The surface this nanobody covers on its target, an EthD domain-containing protein from Alphaproteobacteria, is a helical stretch rich in glycine and valine, bordered by a loop and hydrophobic strand residues.

Target sequence: MPITLQVIYPASADASFDYDYYLDSHLPLVQEHWGEMIEGVEVAKGLASGPDVPPAYLVITTITFPDMETLDKAMGEAGGVIVDDVPNFTNVRPQILIGELIHG

Starting nanobody: EVQLVESGGGLVQPGGSLTLSCAASGFTVIDSNLAWYRQAPGKKRELVAYIIYIGYPWYMDSVKGRFTISRDNAKNSVYLQMNSLRAEDTAVYYCAKVPHGGKPGSVGRYQYWGQGTLVTVSS

Every structure and outcome here comes from computation, with nothing measured in an experiment. Numbering runs sequentially along each chain, not by an antibody scheme. Each step substitutes binder residues in the best design so far, and only improvements are carried forward.

Q: Trp58 in CDR2 rests against target Gly76. What does glycine in its place do?

A: Predicted binding is greatly reduced, and no reliable complex emerges. Gly76 has no side chain, so the broad ring probably supplies cover for exposed helix backbone that the starting design needs.

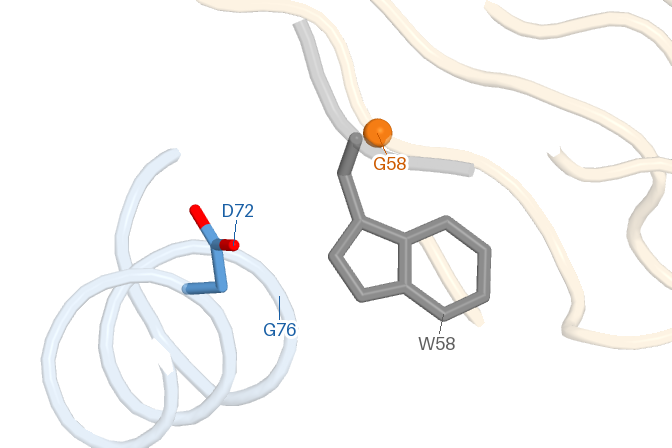
Glycine in place of Trp58 near target Asp72 and Gly76, with the old side chain gray, the new residue orange and the target blue. Here and below, any dashes link polar atoms that lie close in one sampled model; a bond that most other predictions lack is treated as absent in the text.

Q: Ile52 in CDR2 lies against target Gly79, Gly80 and Val83. What follows from glutamine there, with lysine in place of Trp58 over target Gly76?

A: The modelled interaction gets much weaker, and the binder's placement is uncertain. Both substitutions put flexible polar groups on a largely nonpolar surface, and either could be responsible.

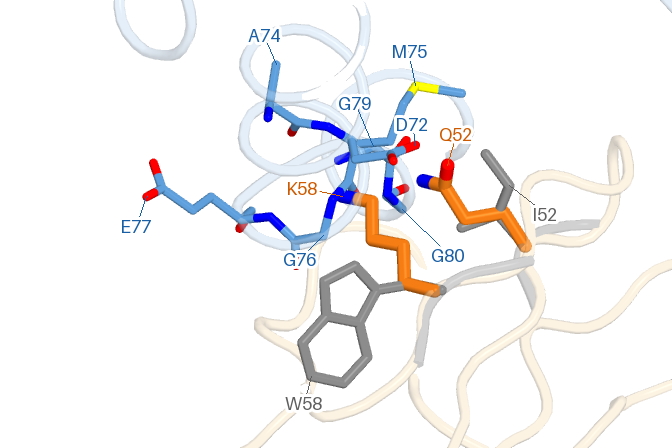
Gln52 and Lys58 overlaid on the earlier pose, near target Met75, Gly76, Gly79 and Gly80.

Q: What about alanine alone in place of Ile52, facing the same target glycines and Val83?

A: Predicted affinity decreases sharply, with no dependable pose. A methyl group is probably too short to reach this flat part of the helix.

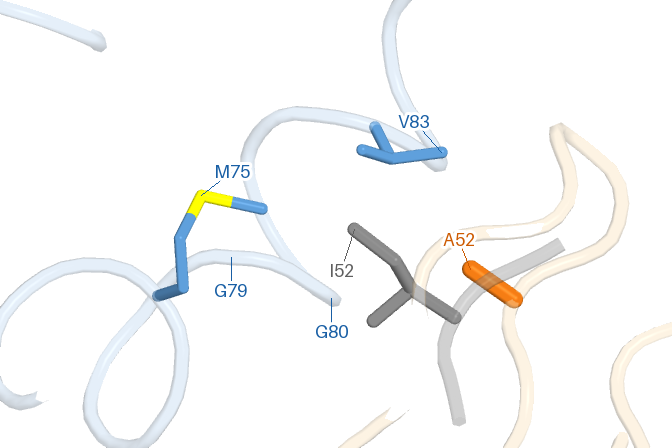
Alanine in place of Ile52, with target Met75, Gly79, Gly80 and Val83.

Q: Ile30 in CDR1 hydrogen-bonds through its backbone to target Arg93. How does glutamine fare there?

A: Predicted binding is essentially unchanged, so Ile30 stays. Glutamine makes the same backbone bond, which suggests the side chain matters little.

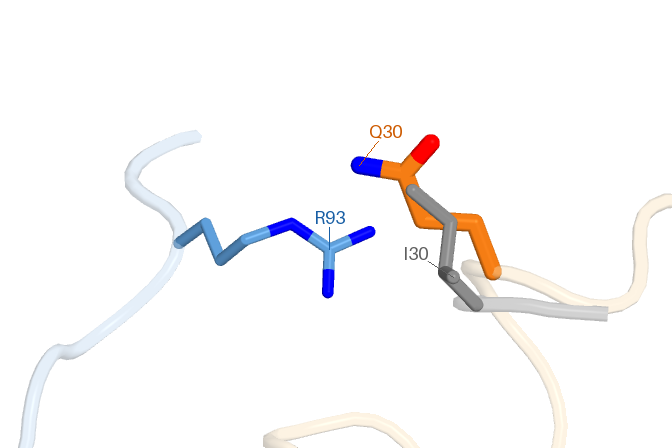
Glutamine in place of Ile30, beside target Arg93.

Q: Binder Asn33 hydrogen-bonds to target Asp84, Tyr53 engages target Val83 and Arg93, Ile54 meets target Val83 and Pro94, and Gly102 grazes target Val81 and Asp84. What if they become tyrosine, asparagine, valine and lysine, respectively?

A: The combination is predicted to impair binding severely and yields no trustworthy pose. Smaller side chains at 53 and 54 may uncover target Val83, but no single cause is isolated.

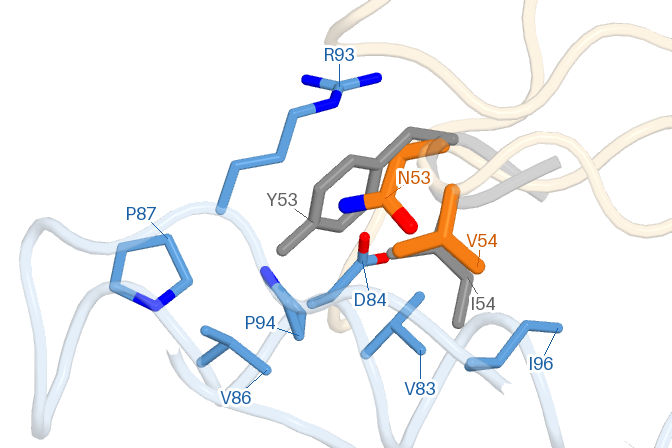
Asn53 and Val54 overlaid on the earlier pose, near target Val83, Arg93 and Pro94.

Q: Tyr53 in CDR2 both touches and hydrogen-bonds to target Val83 and Arg93. What does tryptophan in its place do?

A: Predicted binding is improved, and Trp53 is kept. It preserves those contacts, reaches target Val86 and Pro94, and hydrogen-bonds to target Asp84. The larger ring seems to fill the space between helix and loop more fully.

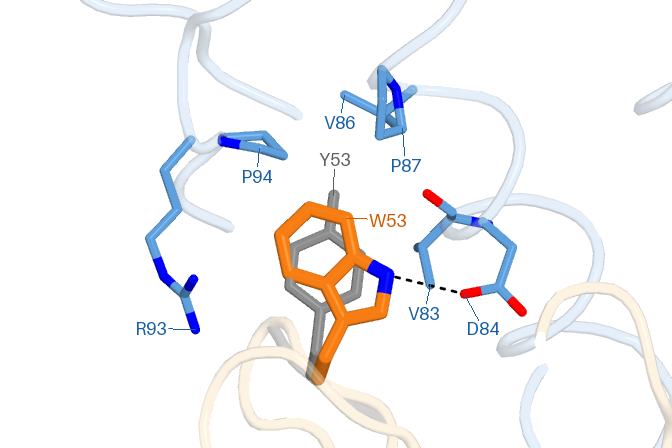
Tryptophan in place of Tyr53, among target Val83, Asp84, Val86, Arg93 and Pro94.

Q: Binder Tyr56 contacts target Leu71, Met75, Ile96 and Ile98 and hydrogen-bonds to Asp72. What results from valine there, with glutamine in place of Ile54 (on target Val83 and Pro94), leucine in place of Trp58 (on target Gly76) and asparagine in place of His100 (on target Asp84)?

A: Predicted affinity decreases greatly, leaving the new contacts uncertain. Lost hydrophobic bulk across CDR2 is a plausible cause, though the substitutions act together here.

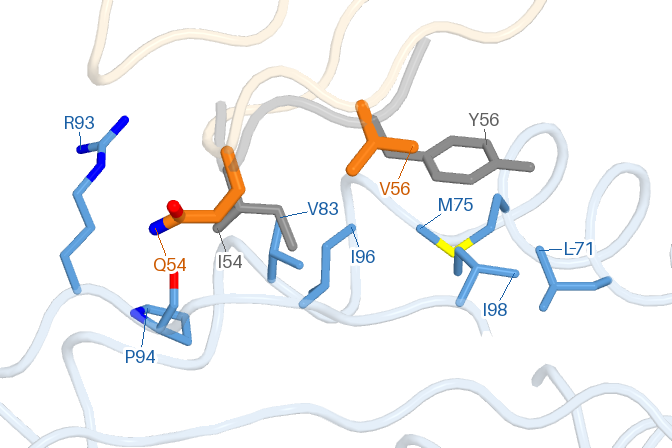
Val56 and Gln54 overlaid on the earlier pose, near target Leu71, Met75, Val83 and Ile96.

Q: His100 in CDR3 leans on target Asp84 and hydrogen-bonds to its backbone. What does asparagine do there by itself?

A: Predicted binding is about the same, and His100 remains. Asparagine keeps the contact without the hydrogen bond, so that bond looks dispensable, and the previous loss probably involves the other substitutions.

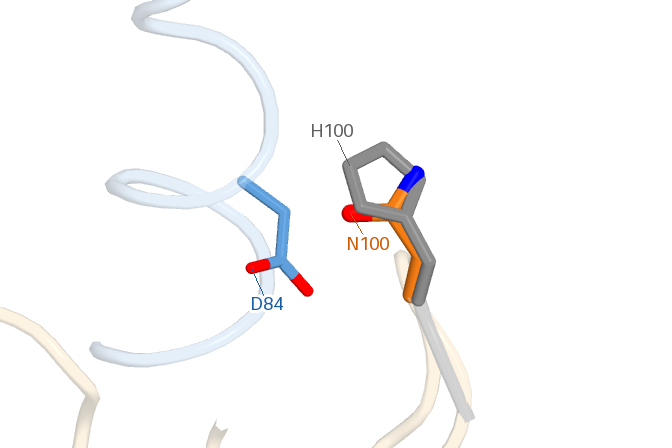
Asparagine in place of His100, beside target Asp84.

Q: Pro104 in CDR3 only brushes target Gly76. What happens with glycine in its place?

A: The modelled interaction gets weaker. Gly104 makes no lasting contact, and binder Lys103 leaves target Val81. Proline's rigidity may help shape the loop.

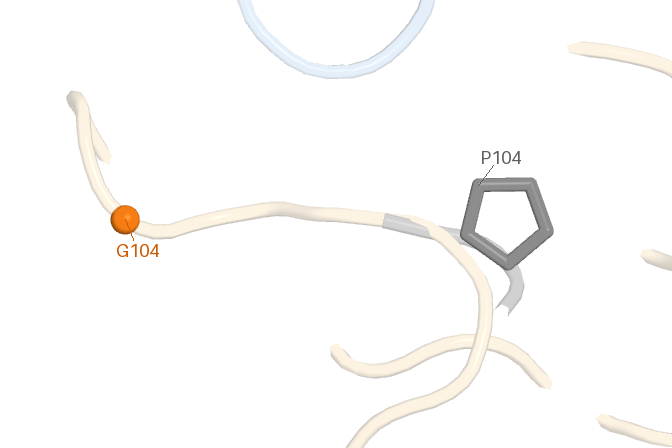
Glycine in place of Pro104, with the old binder overlaid on the new pose.

Q: And leucine in place of Pro104, at that light contact with target Gly76?

A: Predicted binding is strongly reduced. Leucine settles against Gly76 and binder His100 gains a hydrogen bond to target Asp84, but binder Ile52, Tyr56 and Lys103 lose target Gly80, Ile96 and Val81, respectively. Losing proline again appears to unsettle contacts elsewhere.

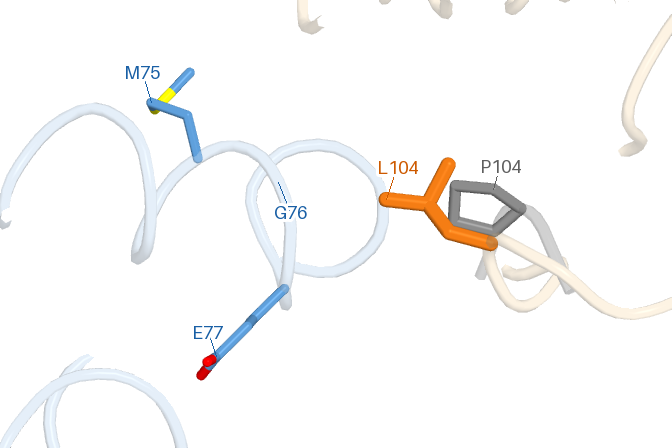
Leucine in place of Pro104, with target Met75, Gly76 and Glu77.

Q: Tyr50 in CDR2 skims target Met75, Gly76 and Gly80. How does leucine fare there?

A: Predicted affinity decreases steeply. Leucine has no stable target contact, and binder Lys103 loses target Val81. The aromatic ring may support neighbouring loops more than its light contacts suggest.

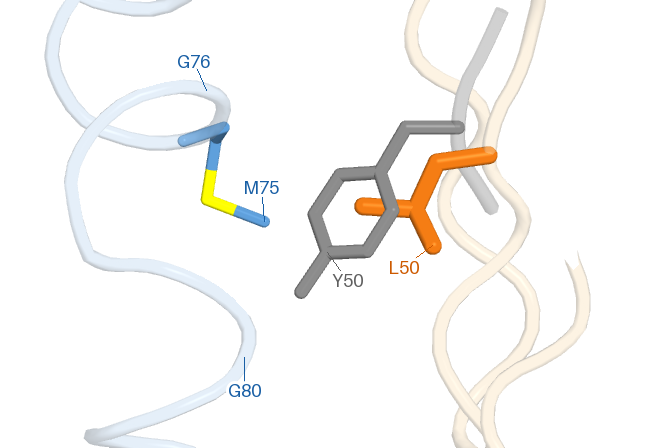
Leucine in place of Tyr50, with target Met75, Gly76 and Gly80.

Q: Gly105 in CDR3 has no persistent contact with the target. What does glutamate in its place do?

A: It is predicted to improve binding and joins the best design so far. Glu105 has no persistent contact either, so the contacts do not explain the gain.

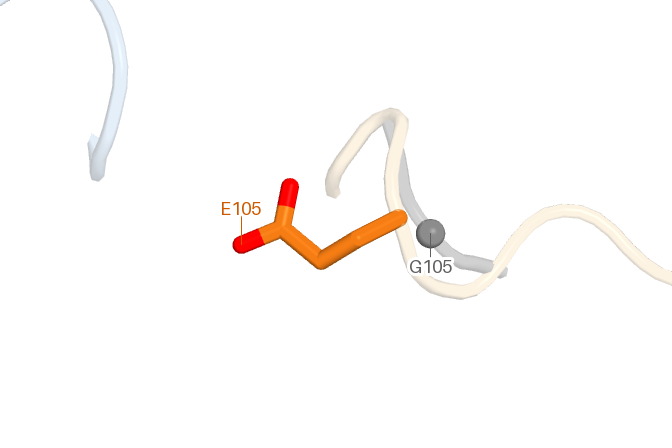
Glutamate in place of Gly105 in the binder.

Q: Binder Ile52 covers target Gly79, Gly80 and Val83, while Lys103 touches target Val81. What comes of tyrosine in place of Ile52 with serine in place of Lys103?

A: The modelled interaction gets stronger, and both are kept. Tyr52 retains that cover and adds target Met75, including a hydrogen bond to its backbone. Ser103 meets target Ala78 and bonds to the backbone of Gly79 and Gly80. Binder Trp53 reaches target Pro87, and Pro104 and Glu105 engage target Gly76, while His100 loses its hydrogen bond. Hydroxyl groups seem to suit the exposed backbone, though neither substitution earns sole credit.

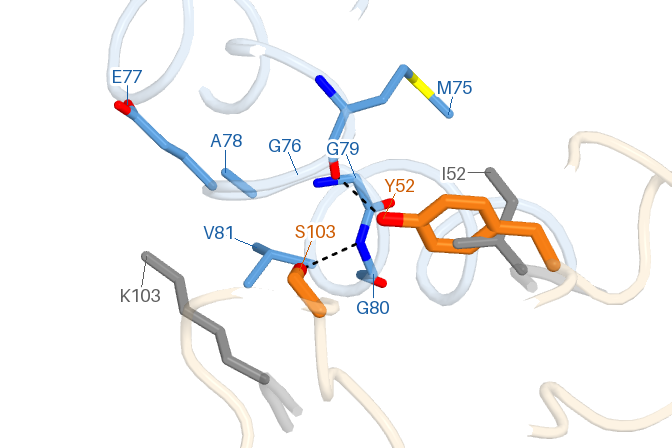
Tyr52 and Ser103 replacing isoleucine and lysine, along target Met75 to Val81.

Q: Binder Trp58 covers target Gly76, Val98 has no regular contact, Pro99 grazes target Asp84, and Ser106 brushes target Gly76 and Glu77. What if they become glycine, leucine, leucine and aspartate, respectively?

A: Predicted affinity increases, and all four carry forward. The new residues hardly meet the target, but binder Tyr50 and Ser103 now hydrogen-bond to the Gly76 backbone, with Tyr50 also lying against it. Ser103 gives up target Ala78 and Gly79, and binder Tyr56 loses its bond to target Asp72. Tyr50 may inherit the tryptophan's role, which would explain why Gly58, costly in the starting design, is tolerated here.

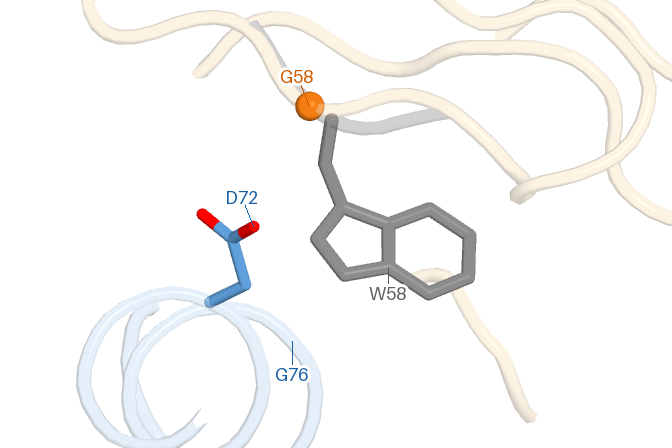
Glycine in place of Trp58, with target Asp72 and Gly76.

Q: Binder His100 now simply rests on target Asp84. What does lysine in its place do?

A: Predicted binding is effectively unchanged, so histidine stays. Lysine makes the same contact and forms no salt bridge, so its charge apparently adds little.

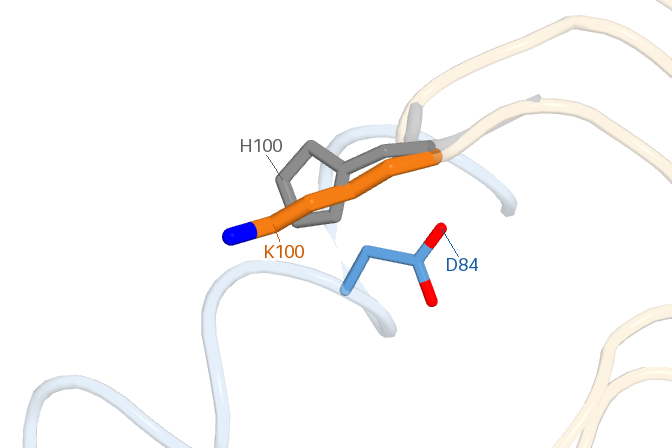
Lysine in place of His100, beside target Asp84.

Q: What about tyrosine in place of His100, again facing target Asp84?

A: Predicted affinity holds about level, and histidine is retained. Tyrosine touches Asp84 and hydrogen-bonds to its backbone, another sign that this bond contributes little.

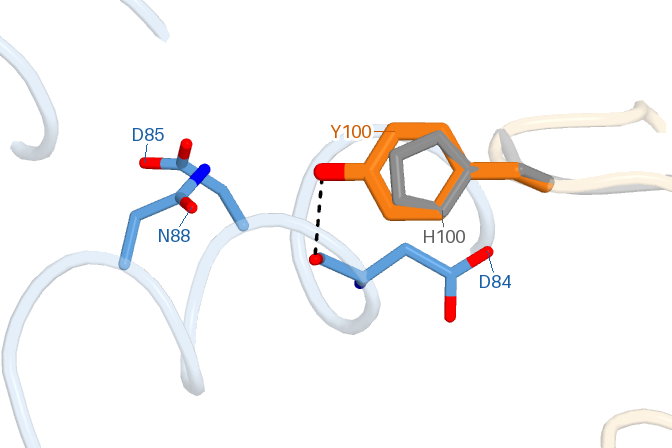
Tyrosine in place of His100, with target Asp84, Asp85 and Asn88.

Q: Binder Tyr50 holds target Gly76, Ile54 meets target Val83, Pro94 and Ile96, Tyr56 covers target Met75 and Ile98, and Leu99 grazes target Asp84. What if they become threonine, phenylalanine, tryptophan and arginine, respectively?

A: The modelled interaction gets far weaker, with no credible pose. Threonine may fall short of Gly76, or the larger rings may crowd the hydrophobic patch, but these effects cannot be separated.

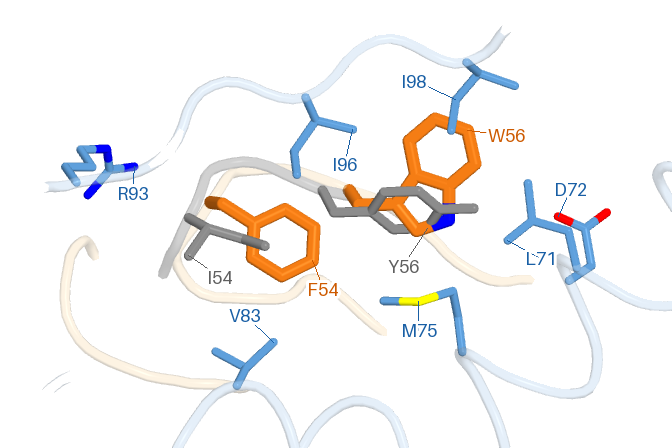
Trp56 and Phe54 replacing tyrosine and isoleucine, near target Met75, Val83, Ile96 and Ile98.

Q: Gly101 in CDR3 hydrogen-bonds through its backbone to target Asp84. What does alanine in its place do?

A: It is predicted to impair binding heavily. Alanine presses on target Gly80 and Asp84 without that bond, and binder Glu105 loses target Gly76, although Tyr56 regains its bond to target Asp72. Even a methyl group probably blocks the loop's close approach.

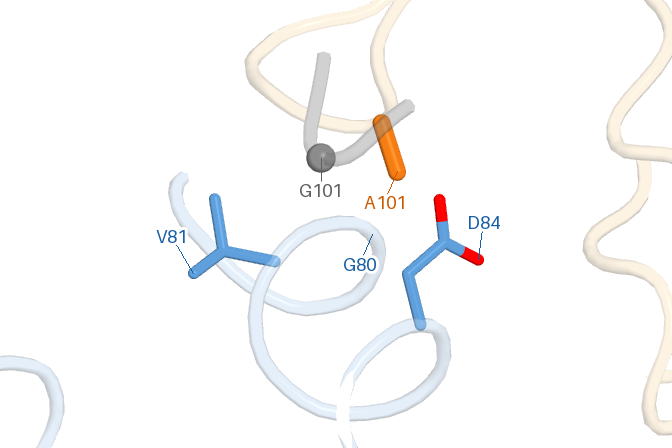
Alanine in place of Gly101, with target Gly80, Val81 and Asp84.

The best design overall carries Tyr52, Trp53, Gly58, Leu98, Leu99, Ser103, Glu105 and Asp106. Its predicted binding is greatly improved over the start, and its interface is modelled with confidence.

Final sequence: EVQLVESGGGLVQPGGSLTLSCAASGFTVIDSNLAWYRQAPGKKRELVAYIYWIGYPGYMDSVKGRFTISRDNAKNSVYLQMNSLRAEDTAVYYCAKLLHGGSPEDVGRYQYWGQGTLVTVSS

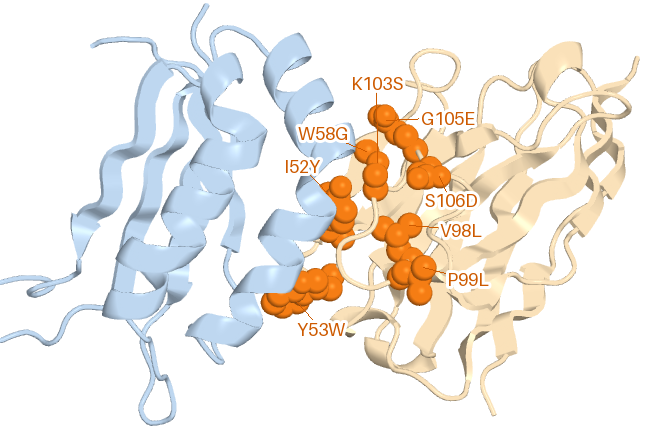
The whole final complex, with the target pale blue, the binder pale orange and side chains that differ from the start as orange spheres.

Against this target, the predictions favor an aromatic, hydrophobic CDR2: tyrosines at 50 and 52 to cover and hydrogen-bond to the glycine-rich helix, and tryptophan at 53 between target Val83 and Pro94. Binder Ile54 and Tyr56 cover the adjoining hydrophobic patch, though neither is varied alone. Polar contacts surround this core, with salt bridges from binder Asp31 to target Arg93 and from binder Lys64 to target Asp72, and hydrogen bonds from binder Asn33 and Gly101 to target Asp84.

In CDR3, the predictions favor glycine at 101, proline at 104, glutamate at 105 and, alongside Tyr52, serine at 103. Binder positions 30 and 100 tolerate the single substitutions tried. The predictions argue against shrinking position 52, removing the ring at 50, adding a side chain at 101, replacing Pro104, or dropping Trp58 unless other residues cover target Gly76.